User: The target is the antitoxin component of a Prevotella disiens toxin-antitoxin system.

Target sequence: MNIEYKNIELDKKRINDLASKVALMLEDEGVEGNEALAVLGCTSAFEMFYLATLKHVSPSEFYVLYNKILNTFYDESCVKLLKLENKQNNKKGGEQ

Starting nanobody, numbered sequentially along the chain: EVQLQASGGGLVQAGGSLRLSCAASGSGYDVKYMAWYRQSPGKERELVAKSKSIFKEYADSVKGRFTISNDAAKNTVDLQMNSLKPEDTAVYYCNALVKSKDPGSNERLSVWGQGTQVTVSS

This is the structural model for those sequences.
């Protein structure tokens, strides 16, 4: 499934796989909680301005795209966490 | 102090399946993530899979065949290994990154379990 906005198509599976690597790398660096959010937010802000400069457009166009991306994955993460909690609650105590 | 106990290894025919399980026990630390590594004779230990909640990373050689899952309430991590190949033969090690619960400490430790042998015959 892909994210589309103004003829831009993104591969959600590829993005999820890369995001997992980033999240786990932050743990290895000892970066967690609010600091992890700040690092990711700072990185996202810099990328939006870089892309706007590269494309000669207002940063607001990439801010709108970023918010669509963020909302999509926020909703997806909520669903994944609910499914994970349901599987753990429904298990009888596995063969672990 | 945290200790890891791994189980589930063994001998299986190519194309078969095995499920490895690992449980973390002890107090004073929070488990940040859990992982499986493997080591074949004469090779360096390599990552197989790593998991923190919904975040999962796999080695390219096992994608689509292996599935890592964790249960944060039990501090366990499992590795479901399907479509096993002779190349998957190795000693498999459970690993966890843990952080001290002490408010004044930033101590983080990489903890390793004893290996479990997985042998895949032709």
């Amino acid at each position: 499934m892909n994210i589309e906005y103004k003829n831009i198509e993104l591969d959600k599976k590829r993005i999820n796989d890369l995001a997992s690597k980033v999240a786990l790398m932050l743990e290895d660096e000892g970066v967690e909680g609010n600091e992890a959010l700040a690092v990711l937010g700072c990185t996202s802000a810099f990328e939006m301005f870089y892309l706007a400069t590269l494309k000669h457009v207002s940063p607001s166009e990439f801010y709108v795209l970023y918010n669509k991306i963020l909302n999509t994955f926020y909703d997806e993460s909520c669903v994944k966490l609910l499914k994970l909690e349901n599987k753990q609650n429904n298990k009888k105590g596995g063969e672990q | 102090e945290v200790q890891l106990q791994a189980s589930g290894g063994g001998l299986v025919q190519a194309g078969g399946s095995l499920r490895l399980s690992c449980a973390a026990s002890g107090s004073g630390y929070d488990v940040k993530y859990m992982a499986w590594y493997r080591q074949s004779p004469g090779k360096e230990r390599e990552l197989v899979a790593k998991s923190k909640s919904i975040f999962k990373e796999y080695a390219d050689s096992v994608k689509g065949r292996f599935t890592i899952s964790n249960d944060a309430a039990k501090n366990t991590v499992d590795l479901q290994m399907n479509s096993l190949k002779p190349e998957d033969t190795a000693v498999y090690y459970c690993n966890a990154l843990v952080k001290s619960k002490d408010p004044g400490s930033n101590e983080r430790l990489s903890v390793w379990g004893q290996g479990t042998q997985v042998t895949v015959s032709s």

Advisor: Every structure and binding effect described here is predicted by computation rather than measured.

User: Do the binder edits S53L, N106S and S110N undermine what the starting design does well?

Advisor: No, predicted binding keeps pace, and the parent sequence stays unchanged. In CDR2, L53 settles against target L81 and L84, which serine only grazes, but neighbouring I54 loses target L81, so the changes may cancel. CDR3 positions 106 and 110 make no lasting contact before or after.

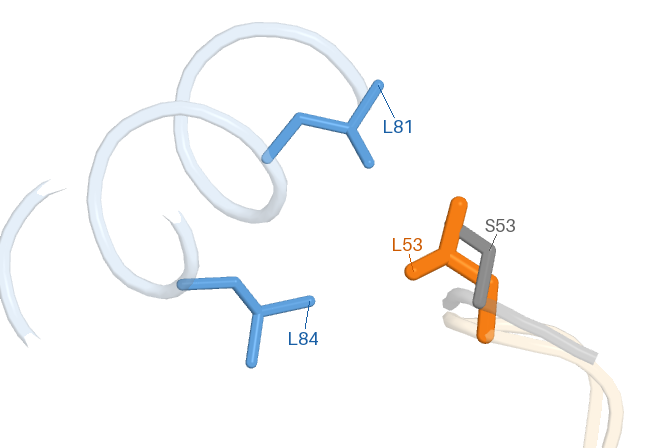
S53L beside target L81 and L84, with the old side chain gray, the new one orange and target residues blue. Each close-up shows one of several predicted models, with close polar atoms joined by dashes; the text counts only contacts that most of the models share.

User: Should K32R, K56E and L97H go forward into affinity maturation?

Advisor: Yes, they seem to boost predicted binding, and all three enter the parent sequence. In CDR1, R32 keeps lysine's salt bridge to target E32 and adds one to E27, plausibly because arginine's broad charged tip can reach both acids. Position 56 still hydrogen-bonds to target S20 through the backbone. In CDR3, H97 only brushes target E27, where leucine packs. No single edit can take the credit.

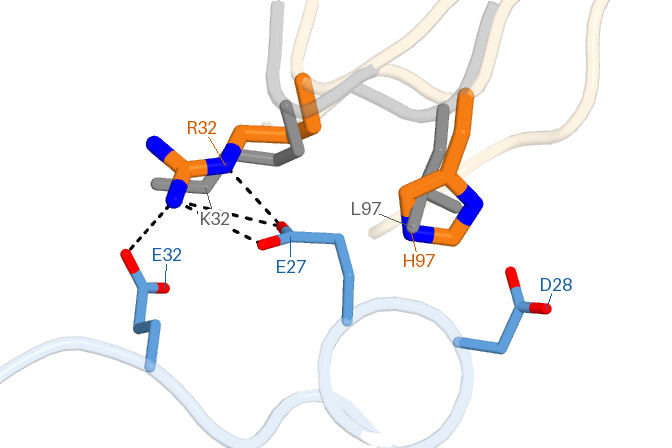
K32R and L97H near target E27, D28 and E32.

User: Tell me plainly whether K52G, E56K and H97L help or harm binding.

Advisor: They harm predicted binding badly and are dropped. The variant has no reliable placement on the target. Two edits restore starting residues, while G52 removes a salt bridge to target E27 and may loosen CDR2, but the cause is unresolved.

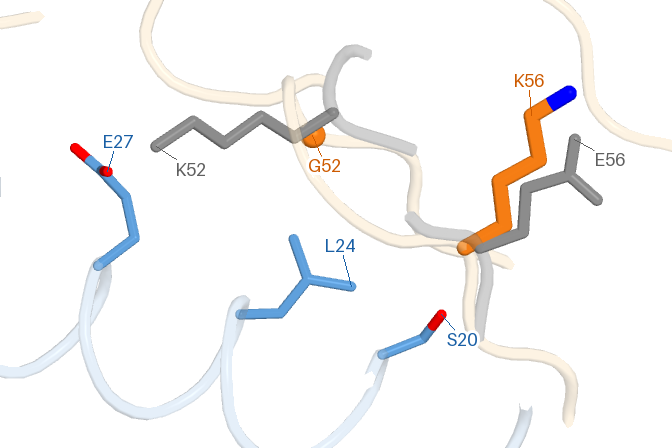
E56K and K52G laid onto the earlier design's pose, near target S20, L24 and E27.

User: What is the net effect of Y33N, I54F and E57D?

Advisor: A large predicted loss, with no dependable pose, so the parent sequence stands. Binder Y33 lies against target L24, E27 and D28 and hydrogen-bonds to D28, a span asparagine is probably too small to cover. Phenylalanine may also crowd I54's place against target S77, K80 and L81, while aspartate shortens the side chain resting on target K21.

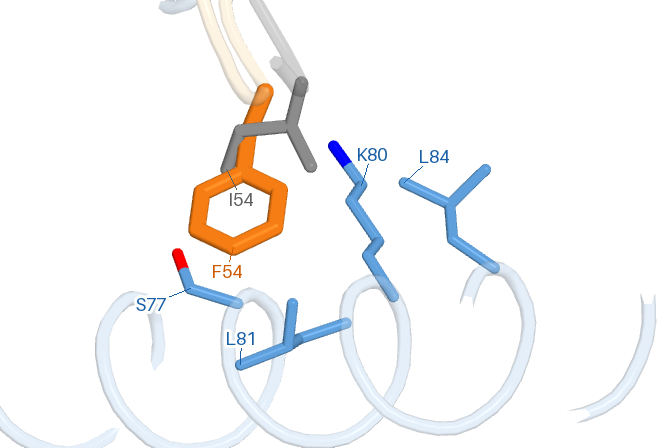
I54F among target S77, K80, L81 and L84.

User: Is F55L bad news for binding?

Advisor: Neither good nor bad in the prediction, and it is not adopted here. Leucine keeps this CDR2 position's contact with target S20 but gives up A23, so the aromatic ring appears dispensable.

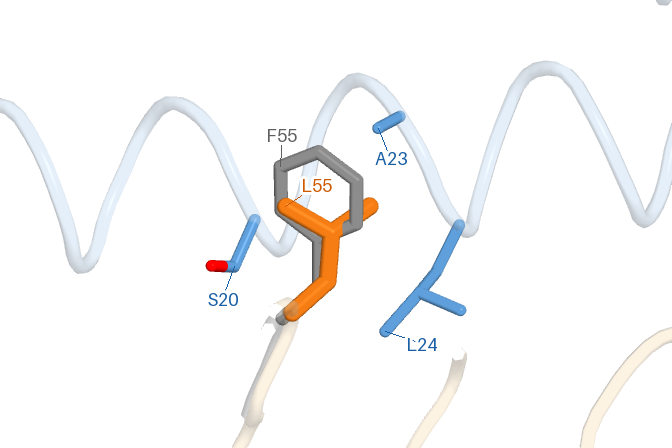
F55L beside target S20, A23 and L24.

User: Do Y33L, S53R and F55L undermine the parent sequence?

Advisor: Yes, predicted binding drops sharply, no clear pose emerges, and they are discarded. F55L is tolerated alone, which points toward the other edits. L33 cannot hydrogen-bond to target D28 as tyrosine does, and R53 brings a charge beside the hydrophobic target residues L81 and L84.

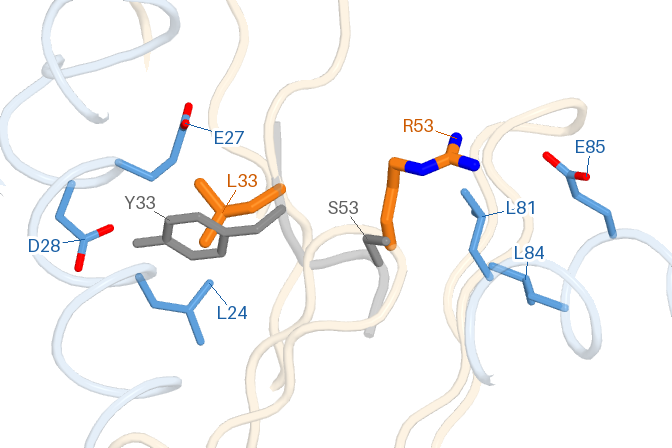
Y33L and S53R near target L24, E27, D28, L81 and L84.

User: Should K52R, I54V and H97Y be carried forward?

Advisor: No, they seem to weaken predicted binding. R52 keeps the salt bridge to target E27 and packs against it, and Y97 leans on target D28. But the shorter V54 holds only target K80, losing S77 and L81. That lost packing may outweigh the gains.

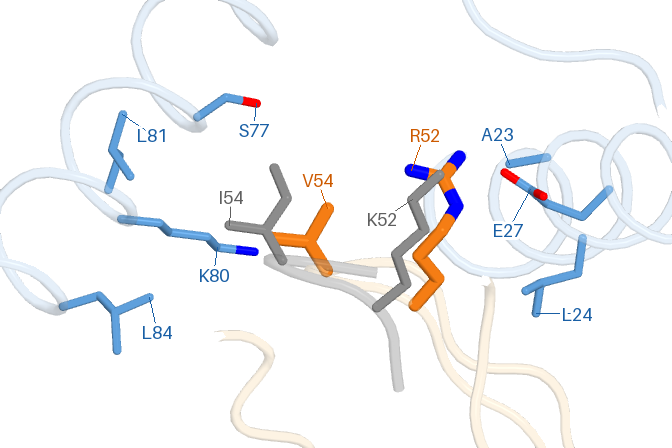
I54V and K52R near target E27, S77, K80 and L81.

User: Plainly, do F55L, E57H and Y58H help or harm?

Advisor: They help predicted binding and join the parent sequence. Where E57 touches only target K21, H57 packs against D17, S20 and K21 and hydrogen-bonds to D17. H58 adds a backbone hydrogen bond to target D17, where tyrosine has no stable contact. Elsewhere, binder H97 gains a hydrogen bond to target E27's backbone, and K50 loses its salt bridge to target D28. Since F55L alone is neutral, the histidines probably drive the gain.

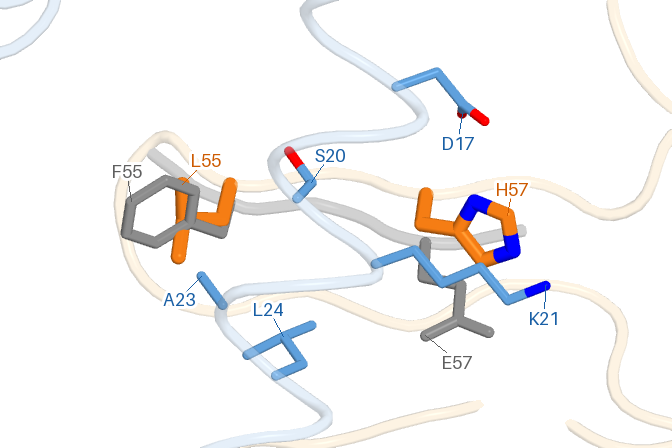
E57H and F55L near target D17, S20, K21 and A23.

User: What is the net effect on binding of Y33Q, S53G and R108Y?

Advisor: A steep predicted loss, without a trustworthy pose, so none is kept. In CDR3, R108 forms salt bridges with target E27 and E32, which uncharged tyrosine cannot do. Q33 removes the ring lying on target L24, and G53 may add flexibility. Their shares cannot be separated.

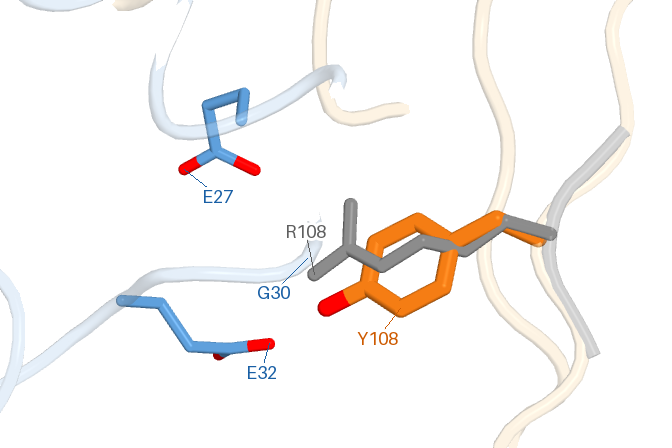
R108Y laid onto the earlier design's pose, near target E27, G30 and E32.

User: Is R108N by itself bad news?

Advisor: Yes, very bad news for predicted binding, and arginine stays. Asparagine merely grazes target G30, losing both salt bridges and the hydrogen bond to E27's backbone. Binder R32 also stops packing against target E27. This acidic patch appears to need a long, positive side chain at 108.

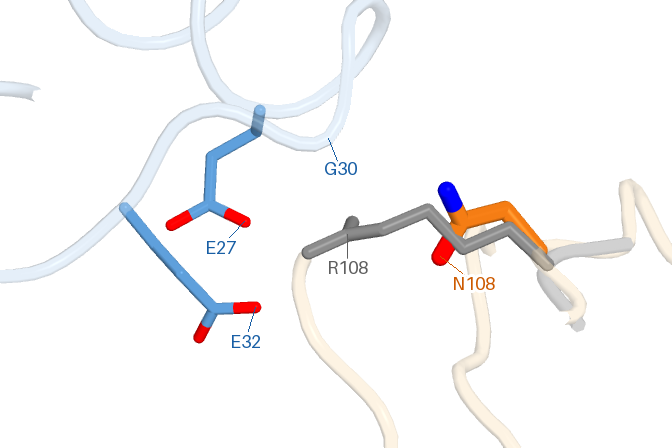
R108N near target E27, G30 and E32.

User: Do Y33N, S53E and H58K undermine what already works?

Advisor: Yes, severely: the prediction finds no convincing pose, and the parent sequence is unchanged. N33 gives up tyrosine's broad surface, and E53 sets a charge beside target L81 and L84. Position 58 bonds to target D17 through the backbone, so lysine's effect is hard to judge.

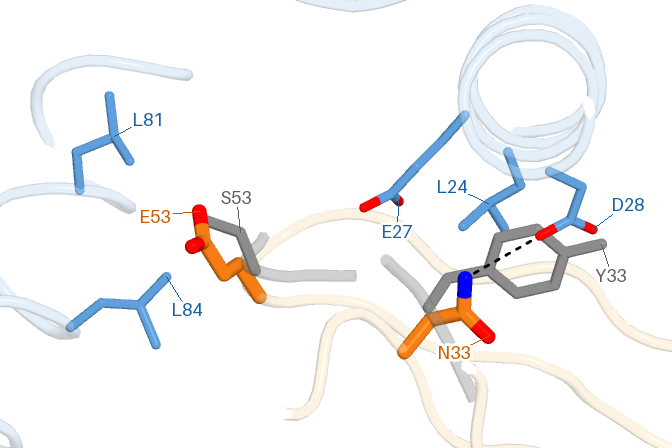
Y33N and S53E near target L24, E27, D28, L81 and L84.

User: Should Y33N go forward on its own?

Advisor: No, it seems to weaken predicted binding drastically, leaving no credible pose. Asparagine can form hydrogen bonds, but probably cannot reach target D28 while covering L24 and E27. This edit could by itself explain the losses in earlier rounds containing it.

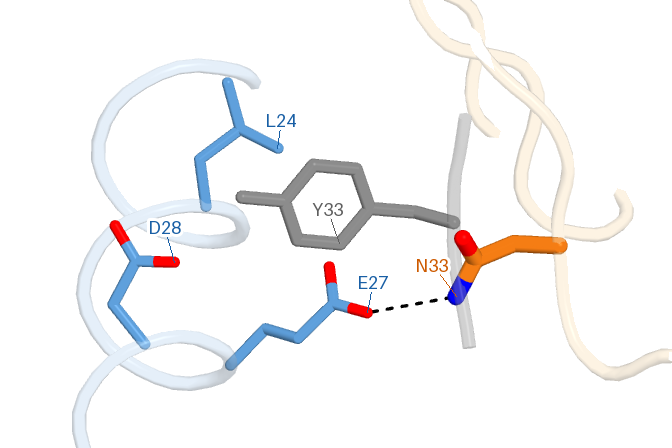
Y33N beside target L24, E27 and D28.

User: Do Y33F, K50D and H97G help or harm?

Advisor: They do heavy harm to predicted binding, with no settled pose, and are left out. F33 keeps the ring but lacks the hydroxyl that bonds to target D28. In CDR2, D50 replaces a lysine resting on target K21 and L24 with an acid near D28. G97 removes the histidine bonded to target E27's backbone. Any of these could contribute.

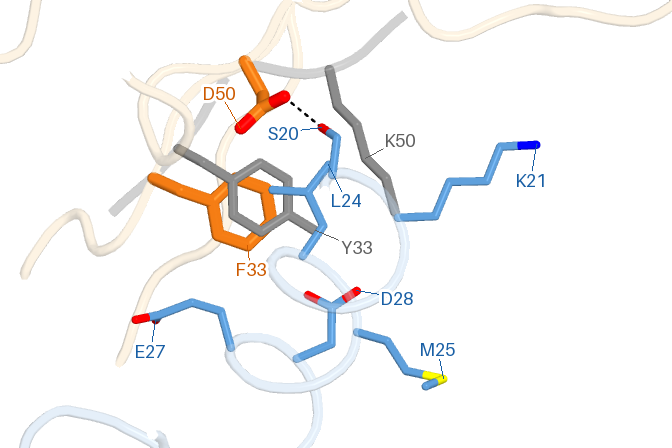
Y33F and K50D near target K21, L24, E27 and D28.

User: What is the net effect of K52A?

Advisor: A net gain in predicted binding, so A52 enters the parent sequence. Alanine gives up the salt bridge to target E27 and hardly reaches L24. Yet binder I54 gains a backbone hydrogen bond to target K80, and L55 now packs against target A23 and L24. Removing the long lysine may let CDR2 sit closer. It also suggests that the lost salt bridge alone does not explain the K52G round.

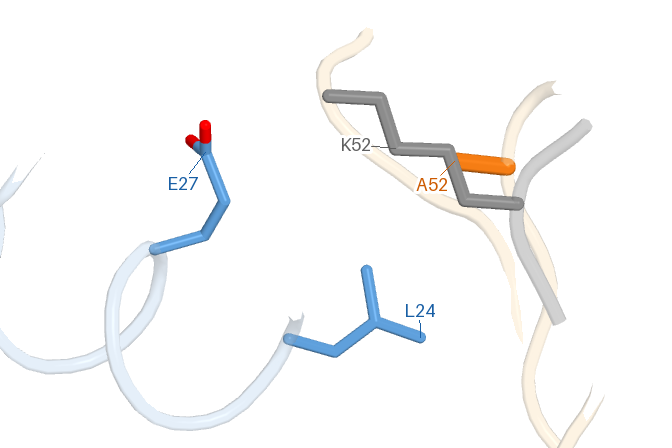
K52A beside target L24 and E27.

User: Are L55F, E56K and N106S bad news?

Advisor: Yes, predicted binding falls a long way, no reliable pose remains, and they are rejected. F55 may be too bulky where leucine now fits against target S20, A23 and L24. K56 reverses a charge at a position bonded to target S20 through the backbone, and 106 has no regular contact. The starting design accommodates both F55 and K56, so the contacts leave this largely unexplained.

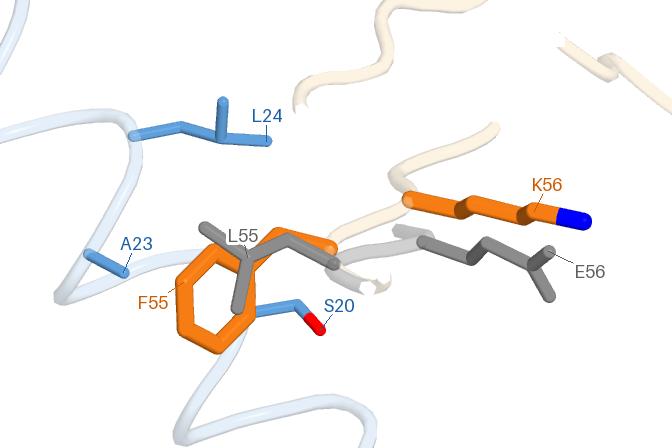
L55F and E56K near target S20, A23 and L24.

User: Do R32K, H57Q and H58Y undermine the parent sequence?

Advisor: Yes, greatly in the prediction, so none is retained. K32 keeps the salt bridge to target E32 but loses the one to E27. Q57 touches only target K21, and Y58 makes no lasting contact. Binder framework residue K63 also stops packing against target D17, and I54 loses its hydrogen bond to target K80. Letting go of D17 is a plausible part of the loss.

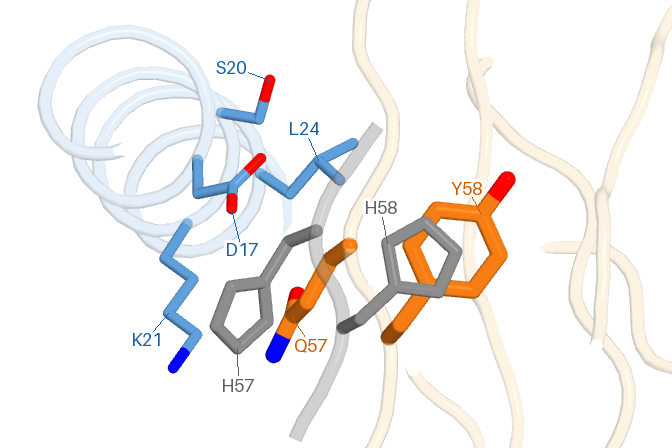
H57Q and H58Y near target D17, S20 and K21.

User: Should Y33S, H57T and H58Y go into affinity maturation?

Advisor: No, they seem to cut predicted binding deeply. S33 still hydrogen-bonds to target D28, and T57 to target D17. However, serine loses all of tyrosine's packing, threonine packs only against target K21, and Y58 loses the backbone bond to D17. Keeping those two hydrogen bonds without the surrounding packing appears insufficient.

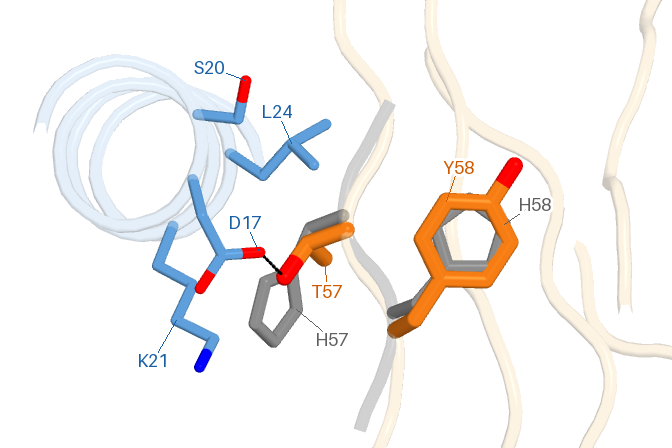
H57T and H58Y beside target D17, S20 and K21.

User: Plainly, do Y33N, K50Y and L55P help or harm?

Advisor: They harm predicted binding severely, give no dependable pose, and are dropped. Y33N is damaging even alone, so little can be concluded about the others. Y50 might crowd target K21 and L24, and proline might distort CDR2 where L55 meets the target helix.

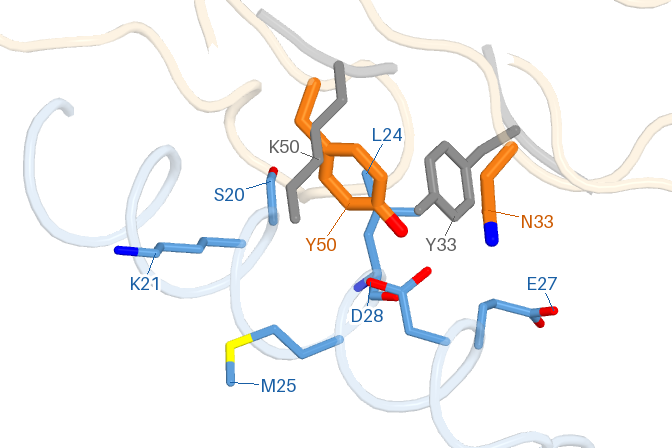
Y33N and K50Y laid onto the earlier design's pose, near target K21, L24, E27 and D28.

User: Which design is best overall, and what does this target want from a binder?

Advisor: The best carries K32R, K52A, F55L, K56E, E57H, Y58H and L97H. Its modelled interface is confident, and its predicted binding is far better than the starting design's.

Its sequence: EVQLQASGGGLVQAGGSLRLSCAASGSGYDVRYMAWYRQSPGKERELVAKSASILEHHADSVKGRFTISNDAAKNTVDLQMNSLKPEDTAVYYCNAHVKSKDPGSNERLSVWGQGTQVTVSS

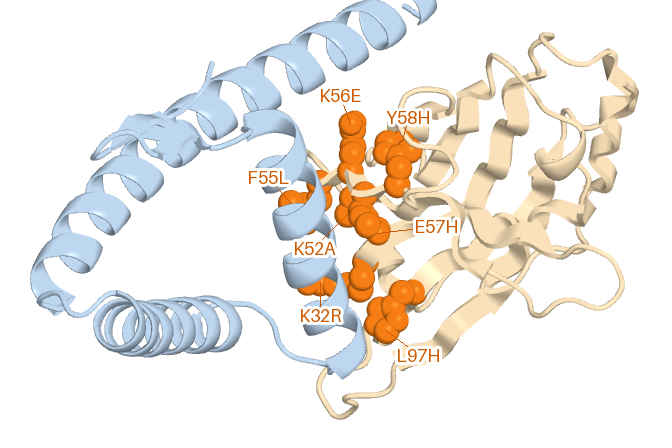
The whole final complex, with the target pale blue, the binder pale orange and side chains that differ from the start as orange spheres.

The predictions favor positive side chains facing target E27 and E32: arginine at binder positions 108 and 32, supported by K99. They also favor tyrosine at binder 33, covering target L24 and E27 while hydrogen-bonding to D28. Single edits give the clearest evidence for Y33 and R108.

In CDR2, they favor a small alanine at 52, with I54 against target S77, K80 and L81, and L55 against target S20, A23 and L24. Histidines at binder 57 and 58 suit target D17, though they are never tested singly.

They argue against shrinking Y33, replacing R108 with an uncharged residue, or giving up the hold on target D17. Charges at binder 53 and departures from I54 look risky too, but appear only alongside other edits.